Mutating a minibinder against the sulfur reduction protein DsrE

The target, DsrE from Verrucomicrobiota: MEQEQVPKARKLGILISVAPTHASFHHGLQLAAAALTAKDEVYLYCLDDAVAGVEDQRVQTLRGHGLRLFACAYACQRRKIVPGENALYGGLTLLNDVMSATDRFVSFN

The starting binder: GIEEVMEEIASAKSLSREEYVEYFDYAIEVVKERIASVDDEEDREMLELLLADLIEIKTKFLRDYDEGIIKDPQPRLLLLYIAFSTVEKMIN

Backbone model:
Amino acid sequence: MEQEQVPKARKLGILISVAPTHASFHHGLQLAAAALTAKDEVYLYCLDDAVAGVEDQRVQTLRGHGLRLFACAYACQRRKIVPGENALYGGLTLLNDVMSATDRFVSFN
Amino acid sequence: GIEEVMEEIASAKSLSREEYVEYFDYAIEVVKERIASVDDEEDREMLELLLADLIEIKTKFLRDYDEGIIKDPQPRLLLLYIAFSTVEKMIN
């Protein structure tokens, strides 16, 4: 059996749609952390109430470890959250682009 | 209705190309109907942005689907679910 020298990084997309205090938010971050440890490229998109977690210290720590962070601009506007510089903000098309860029996609709602 | 379609999407395991087209078209139609009925201008603006997004996503998805680029199309159903959920939340 021939083994090619291609350590392909897997690209994992994660959507979280619940508030930072919700257990599913924590579970999504646990998956992100495990995937980053496994050297995967990890893309996290925050939708709905999860946009309040963009600046959550747990999320920003993961961003420091390479997490690619995205958030729904529309959800921020409705919640009167001013987009900062620590995520890429966009709409549903941005989420579609994340899905197109990743090999696997999972959601935590 | 919307609830019925959302249940179908949530339980779907595999869809044909024609079924994807039907769901995207239905989502677009639902958003158009809501734009016509909503009174709040901020809500209407957000729905118009959602409509534009859905049209763009449908076009990109079908192109990529037909070119064989999409290995697993099932996550795209989440985009439809989000669109339907957005419309539903504006009803109060």

The site spans a helical stretch of the target from A73 to R78 and another from L92 to S100. Strand residues L15, L47, F105 and S107 and loop residues D48 and G91 complete it. The binder faces this surface with helices 3 and 4.

Every structure and binding effect here is predicted by computation, not measured. Each candidate carries one binder mutation and is compared with the parent sequence, the best design up to that point.

1. What does L78→N do in helix 4? Predicted affinity rises sharply. Both side chains lie against the target's M99, but asparagine also hydrogen-bonds to target S107. Elsewhere, binder L49 and L50 gain backbone hydrogen bonds to target Y74, while binder R76 loses its hold on target N96, M99 and S100. The bond to S107 may help, but with so much shifting it cannot be given sole credit. This candidate becomes the parent sequence.

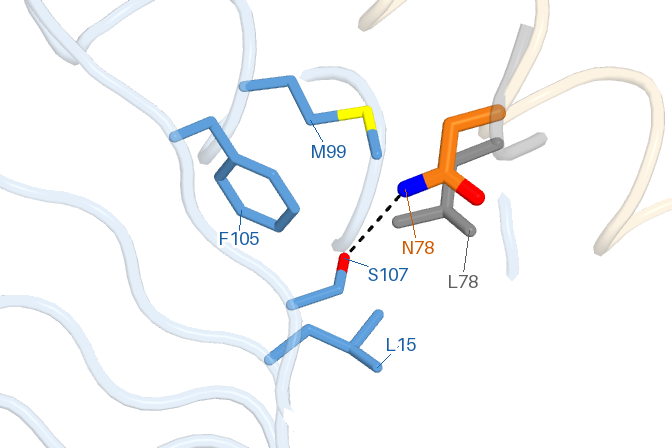
L78→N, with the old side chain in gray, the new one in orange, and target L15, M99, F105 and S107 in blue. The close-ups each come from a single predicted structure, whose polar contacts are dashed; some don't hold up in repeat predictions, and the text doesn't count them.

2. Does V5→S in helix 1 affect binding? Predicted affinity holds steady. Neither residue makes a lasting contact with the target, which probably explains the indifference. The parent sequence stays.

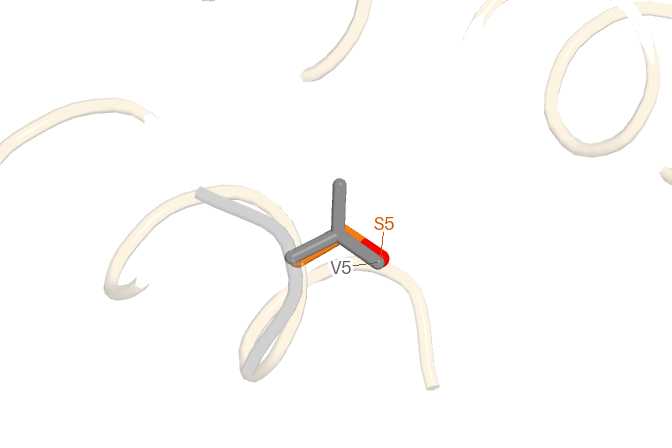
V5→S, with no target residue near enough to be drawn.

3. What follows from D43→S in helix 3? Predicted binding is about the same. Aspartate only grazes the target's Q77, and serine has no steady partner, so little seems to be at stake. The mutation is not kept.

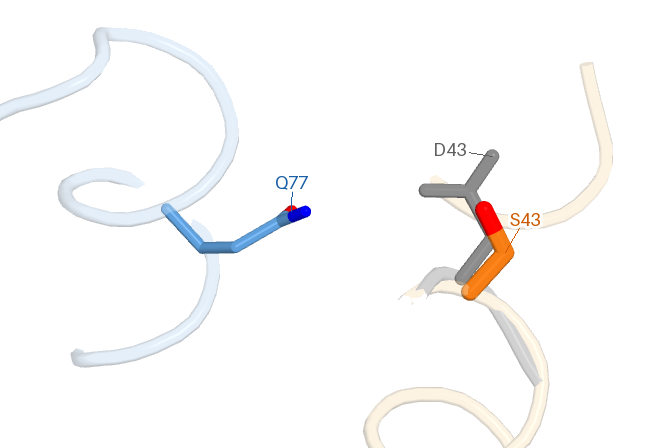
D43→S beside target Q77.

4. How does D53→N fare in helix 3? Predicted binding is much weaker. Aspartate nestles against target G91 and L92 and hydrogen-bonds to Y74, T93 and the backbone of L92 and T93. Asparagine engages only Y74. A charged carboxylate is well suited to accepting bonds from backbone NH groups, and a neutral amide apparently cannot stand in for it. D53 stays.

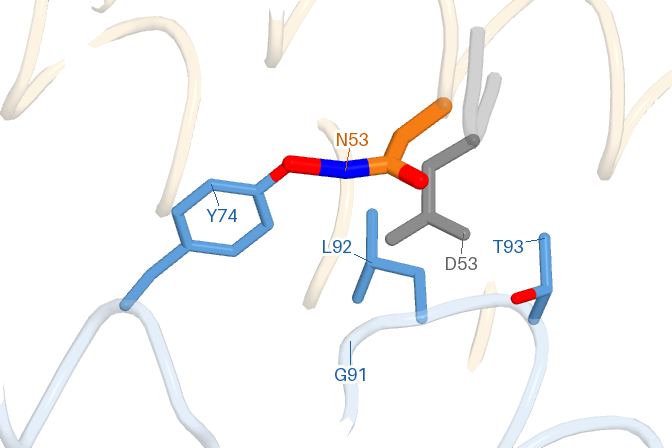
D53→N among target Y74, G91, L92 and T93.

5. What happens with A83→W in helix 4? Predicted affinity falls. Alanine hardly reaches the target's L92, whereas tryptophan rests against L92 and N96. However, binder N78 loses its bond to target S107, and binder L79 loses target N96. The large ring may gain its contacts by displacing its neighbors, and it is not kept.

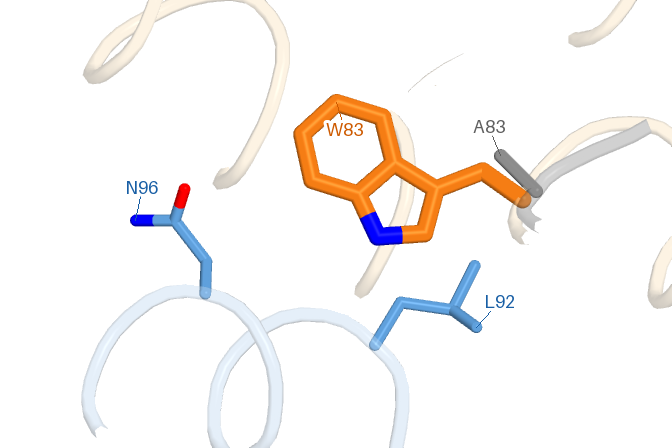
A83→W beside target L92 and N96.

6. Does M46→V in helix 3 make a difference? The predicted affinity is essentially unchanged. Valine meets target Y74 and Q77 just as methionine does, suggesting that a shorter nonpolar side chain suffices here. With no gain, the parent sequence stands.

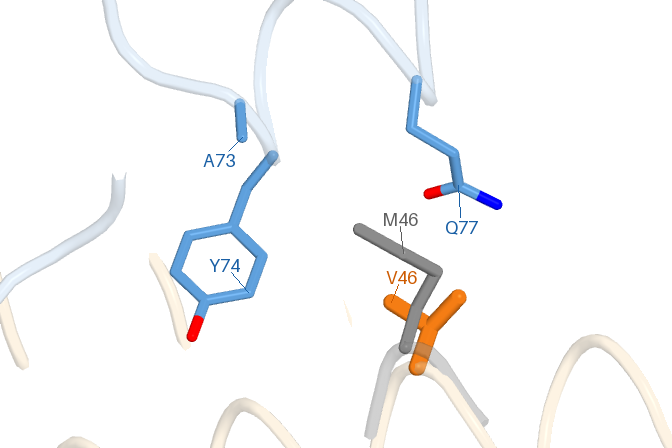
M46→V near target A73, Y74 and Q77.

7. What comes of L79→W in helix 4? Predicted binding stays level. Tryptophan retains leucine's contacts with target L95, N96 and M99, and adds packing against L92 and a hydrogen bond to its backbone. Meanwhile, binder D53 loses its contacts with target G91 and the T93 backbone, so gains and losses may cancel. Leucine remains.

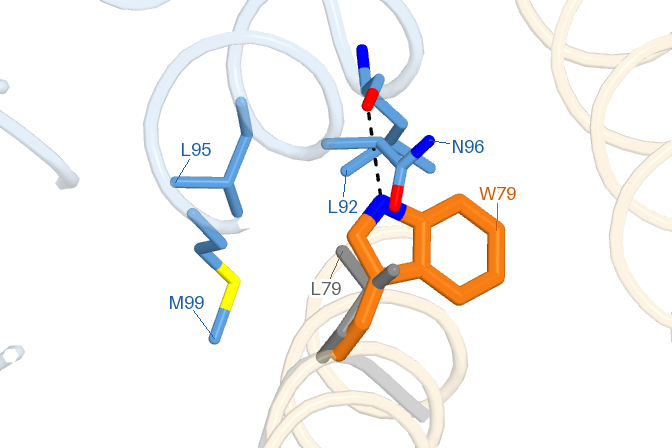
L79→W among target L92, L95, N96 and M99.

8. How does N78→I in helix 4 compare? Predicted affinity drops steeply. Isoleucine touches target L15 and M99 but cannot hydrogen-bond to S107. Binder D53 also loses contacts with target G91, L92 and the T93 backbone. Isoleucine branches close to the backbone, and that shape may seat the binder differently, so the missing S107 bond need not be the cause. N78 stays.

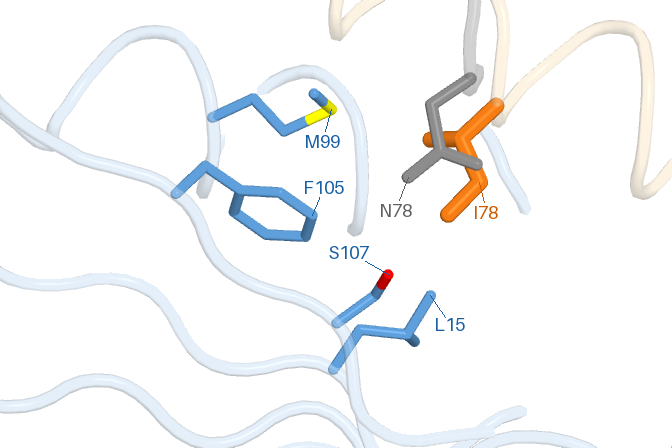
N78→I among target L15, M99, F105 and S107.

9. What is the effect of P75→V in helix 4? Predicted binding is stronger. In the parent sequence, proline only brushes the target's M99, while valine settles against it. Better nonpolar contact with the methionine is a plausible reason, as no other contact changes. This candidate, carrying V75 and N78, becomes the parent sequence.

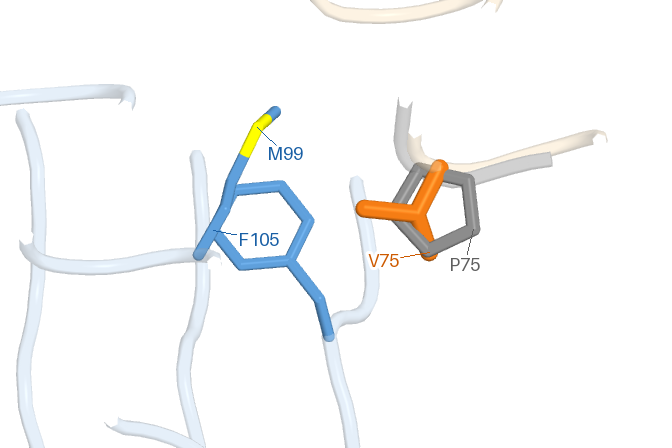
P75→V beside target M99 and F105.

10. Where does A83→V in helix 4 lead? Predicted affinity hardly moves. Like alanine, valine only skims the target's L92, and the contacts gained and lost along helix 3 have no evident net effect. This position seems to tolerate a modest increase in size, though not tryptophan. Alanine remains.

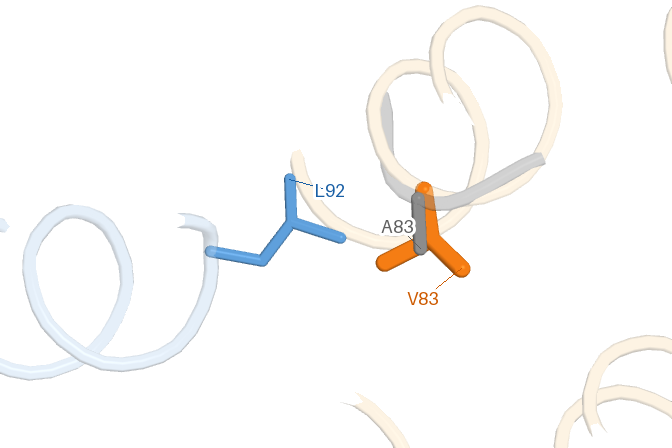
A83→V beside target L92.

11. Does F61→Y in helix 3 change anything? Predicted binding is much as before. Phenylalanine makes only glancing contact with the target's N96, and tyrosine's added hydroxyl finds no steady partner on the target. The parent sequence stays.

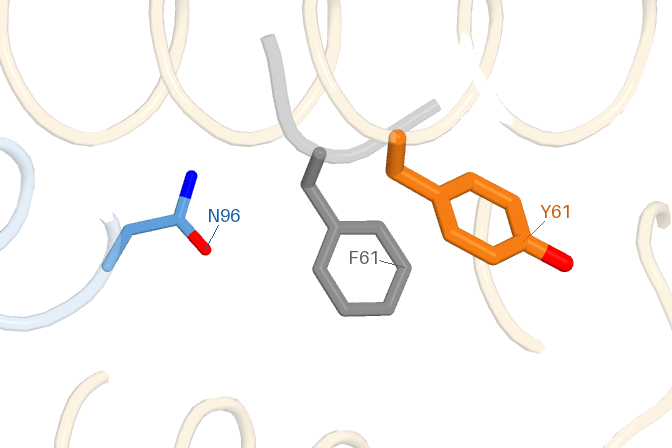
F61→Y near target N96.

12. What does L50→R do in helix 3? Predicted binding is far weaker. Leucine lies against the target's Y74, but the arginine candidate yields no reliable model of the complex, so its contacts are unknown. A long, charged side chain probably suits this largely nonpolar spot poorly. L50 stays.

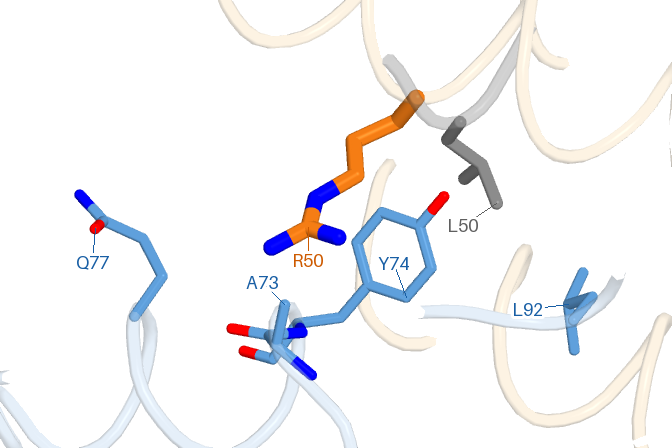
L50→R laid onto the parent sequence's pose, near target A73, Y74, Q77 and L92.

13. How does I82→L fare in helix 4? Predicted affinity falls. Both isomers contact target L47 and L95, so the contacts do not explain the loss. Isoleucine's branching may simply fit these leucines better, and it is retained.

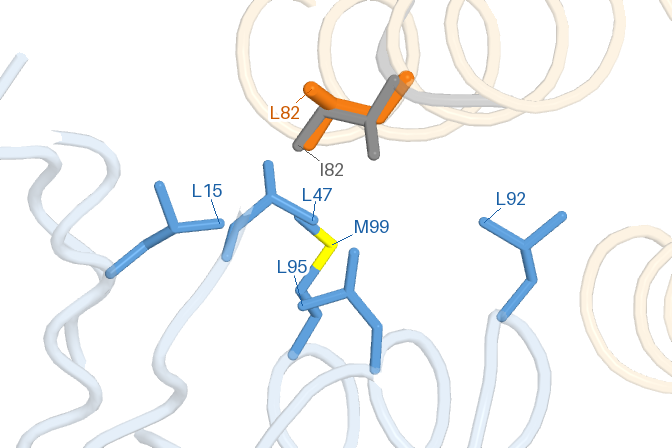
I82→L among target L15, L47, L92, L95 and M99.

14. What follows from I57→Y in helix 3? The candidate has weaker predicted binding. Isoleucine covers target L92 and T93, whereas tyrosine keeps L92 but trades T93 for N96. Among other shifts, binder V75 loses target M99 and binder L54 loses target L92. The ring may be too bulky to leave the surrounding packing intact, and I57 stays.

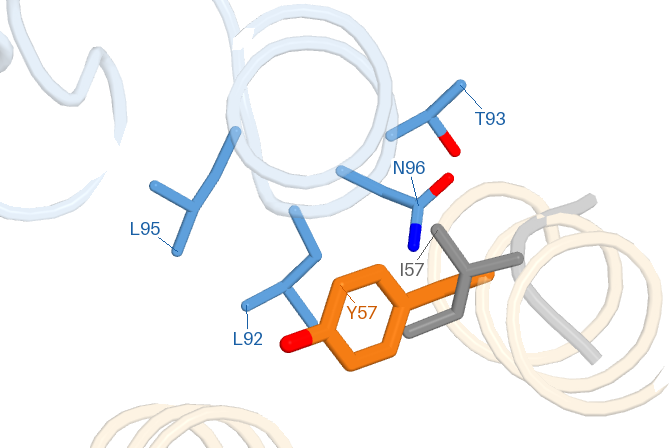
I57→Y among target L92, T93, L95 and N96.

15. What happens with L79→Y in helix 4? Predicted affinity declines. Like tryptophan, tyrosine keeps target L95, N96 and M99, reaches L92 and hydrogen-bonds to its backbone. Binder L49 and L54 lose their contacts with target Y74 and L92, respectively, but those losses also accompany the neutral A83→V. The contacts leave it unclear why the two rings fare differently. Neither improves on leucine, which remains.

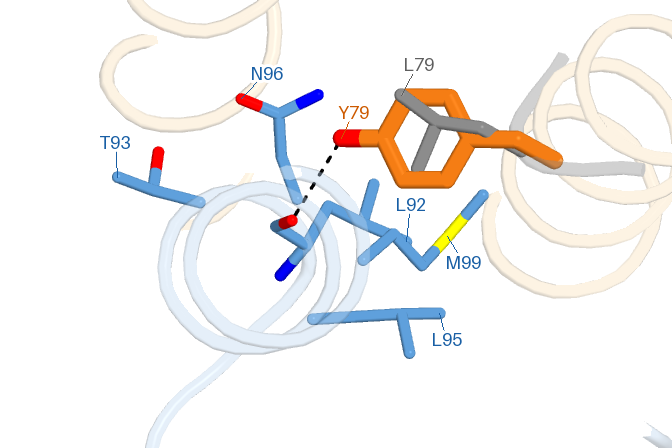
L79→Y among target L92, T93, L95, N96 and M99.

16. What comes of D53→W in helix 3? Predicted affinity falls sharply. The complex can no longer be modelled with confidence. Tryptophan is much larger than aspartate and cannot reproduce its hydrogen bonds to target Y74, T93 and the nearby backbone. Together with the asparagine result, this suggests a need for a small, negatively charged acceptor. D53 stays.

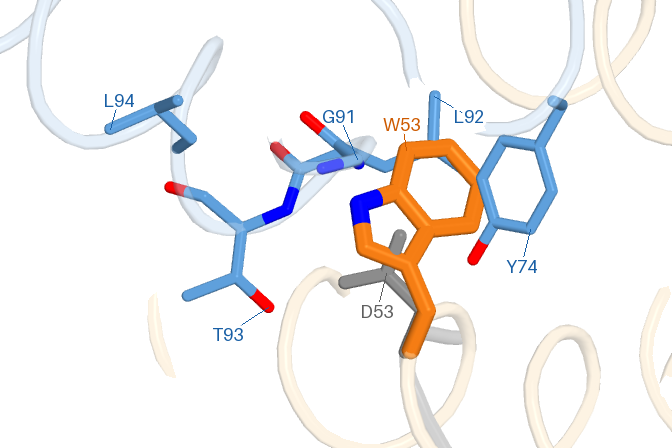
D53→W laid onto the parent sequence's pose, among target Y74, G91, L92, T93 and L94.

17. Does E42→D in helix 3 affect binding? There is no appreciable change in predicted affinity. Glutamate just reaches the target's Q77, and the shorter aspartate makes no lasting contact, so that touch seems dispensable. The mutation is not kept.

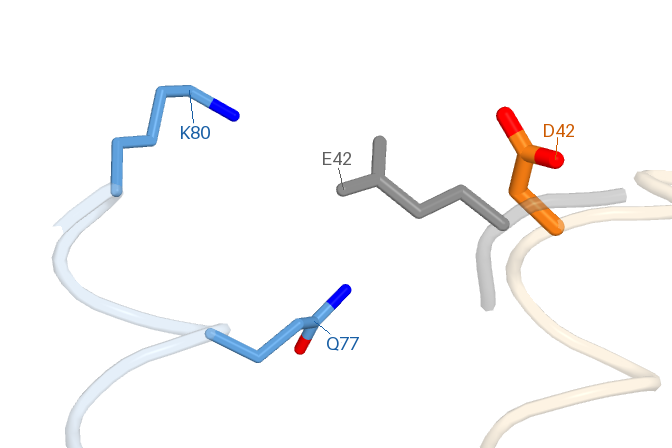
E42→D near target Q77 and K80.

18. What does N78→L do in helix 4, with V75 present? Predicted binding is about equal. Leucine gives up the hydrogen bond to target S107 and lies against M99 and F105, which may compensate. The large advantage of asparagine in candidate 1, where position 75 was proline, thus appears to depend on its neighbor. The S107 bond is not indispensable, but the parent sequence keeps N78.

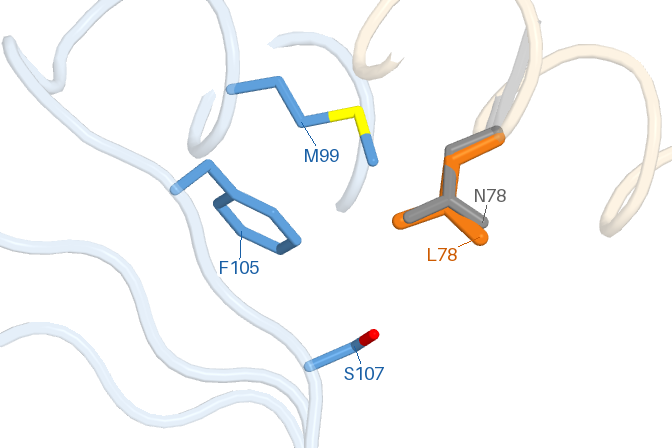
N78→L beside target M99, F105 and S107.

19. How does E42→S in helix 3 compare? Predicted affinity stays where it was. Serine gives up both the negative charge and the faint contact with target Q77, suggesting that neither contributes much. The parent sequence stands.

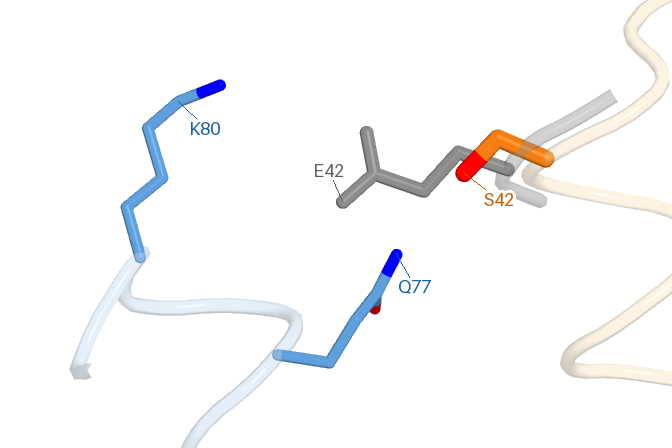
E42→S near target Q77 and K80.

The best design overall is candidate 9, which combines L78→N and P75→V. Its interface is confidently modelled, and its predicted binding is much stronger than the starting binder's.

Its sequence: GIEEVMEEIASAKSLSREEYVEYFDYAIEVVKERIASVDDEEDREMLELLLADLIEIKTKFLRDYDEGIIKDPQVRLNLLYIAFSTVEKMIN

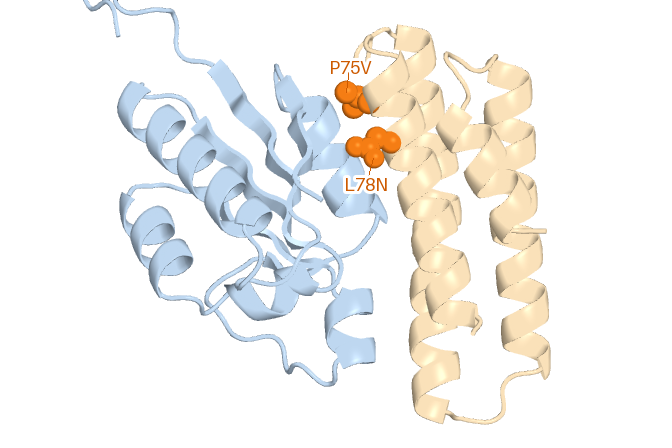
The final complex, with the target in pale blue, the binder in pale orange, and the side chains that differ from the start as orange spheres.

What does this target want from a binder? On helix 3, the predictions favor aspartate at 53, hydrogen-bonded to target Y74, T93 and the backbone of L92 and T93. They favor aliphatic side chains on either side of it: L50 against target Y74, and I57 against target L92 and T93. The modelled salt bridges from binder K60 to target D97 and binder K89 to target D48 are untested.

On helix 4, the predictions favor valine at 75 against target M99, leucine at 79 against L95, N96 and M99, and isoleucine at 82 against L47 and L95. Position 78 can take asparagine, which reaches target S107, or leucine when V75 is present. Position 83 is best kept small. Binder positions 5, 42, 43, 46 and 61 tolerate the substitutions tried, without benefit.

The predictions argue against replacing D53, putting arginine at 50, or exchanging isomers to give I78 or L82. They also discourage large rings at 57, 79 and 83, where new contacts bring no gain in predicted affinity and usually a loss.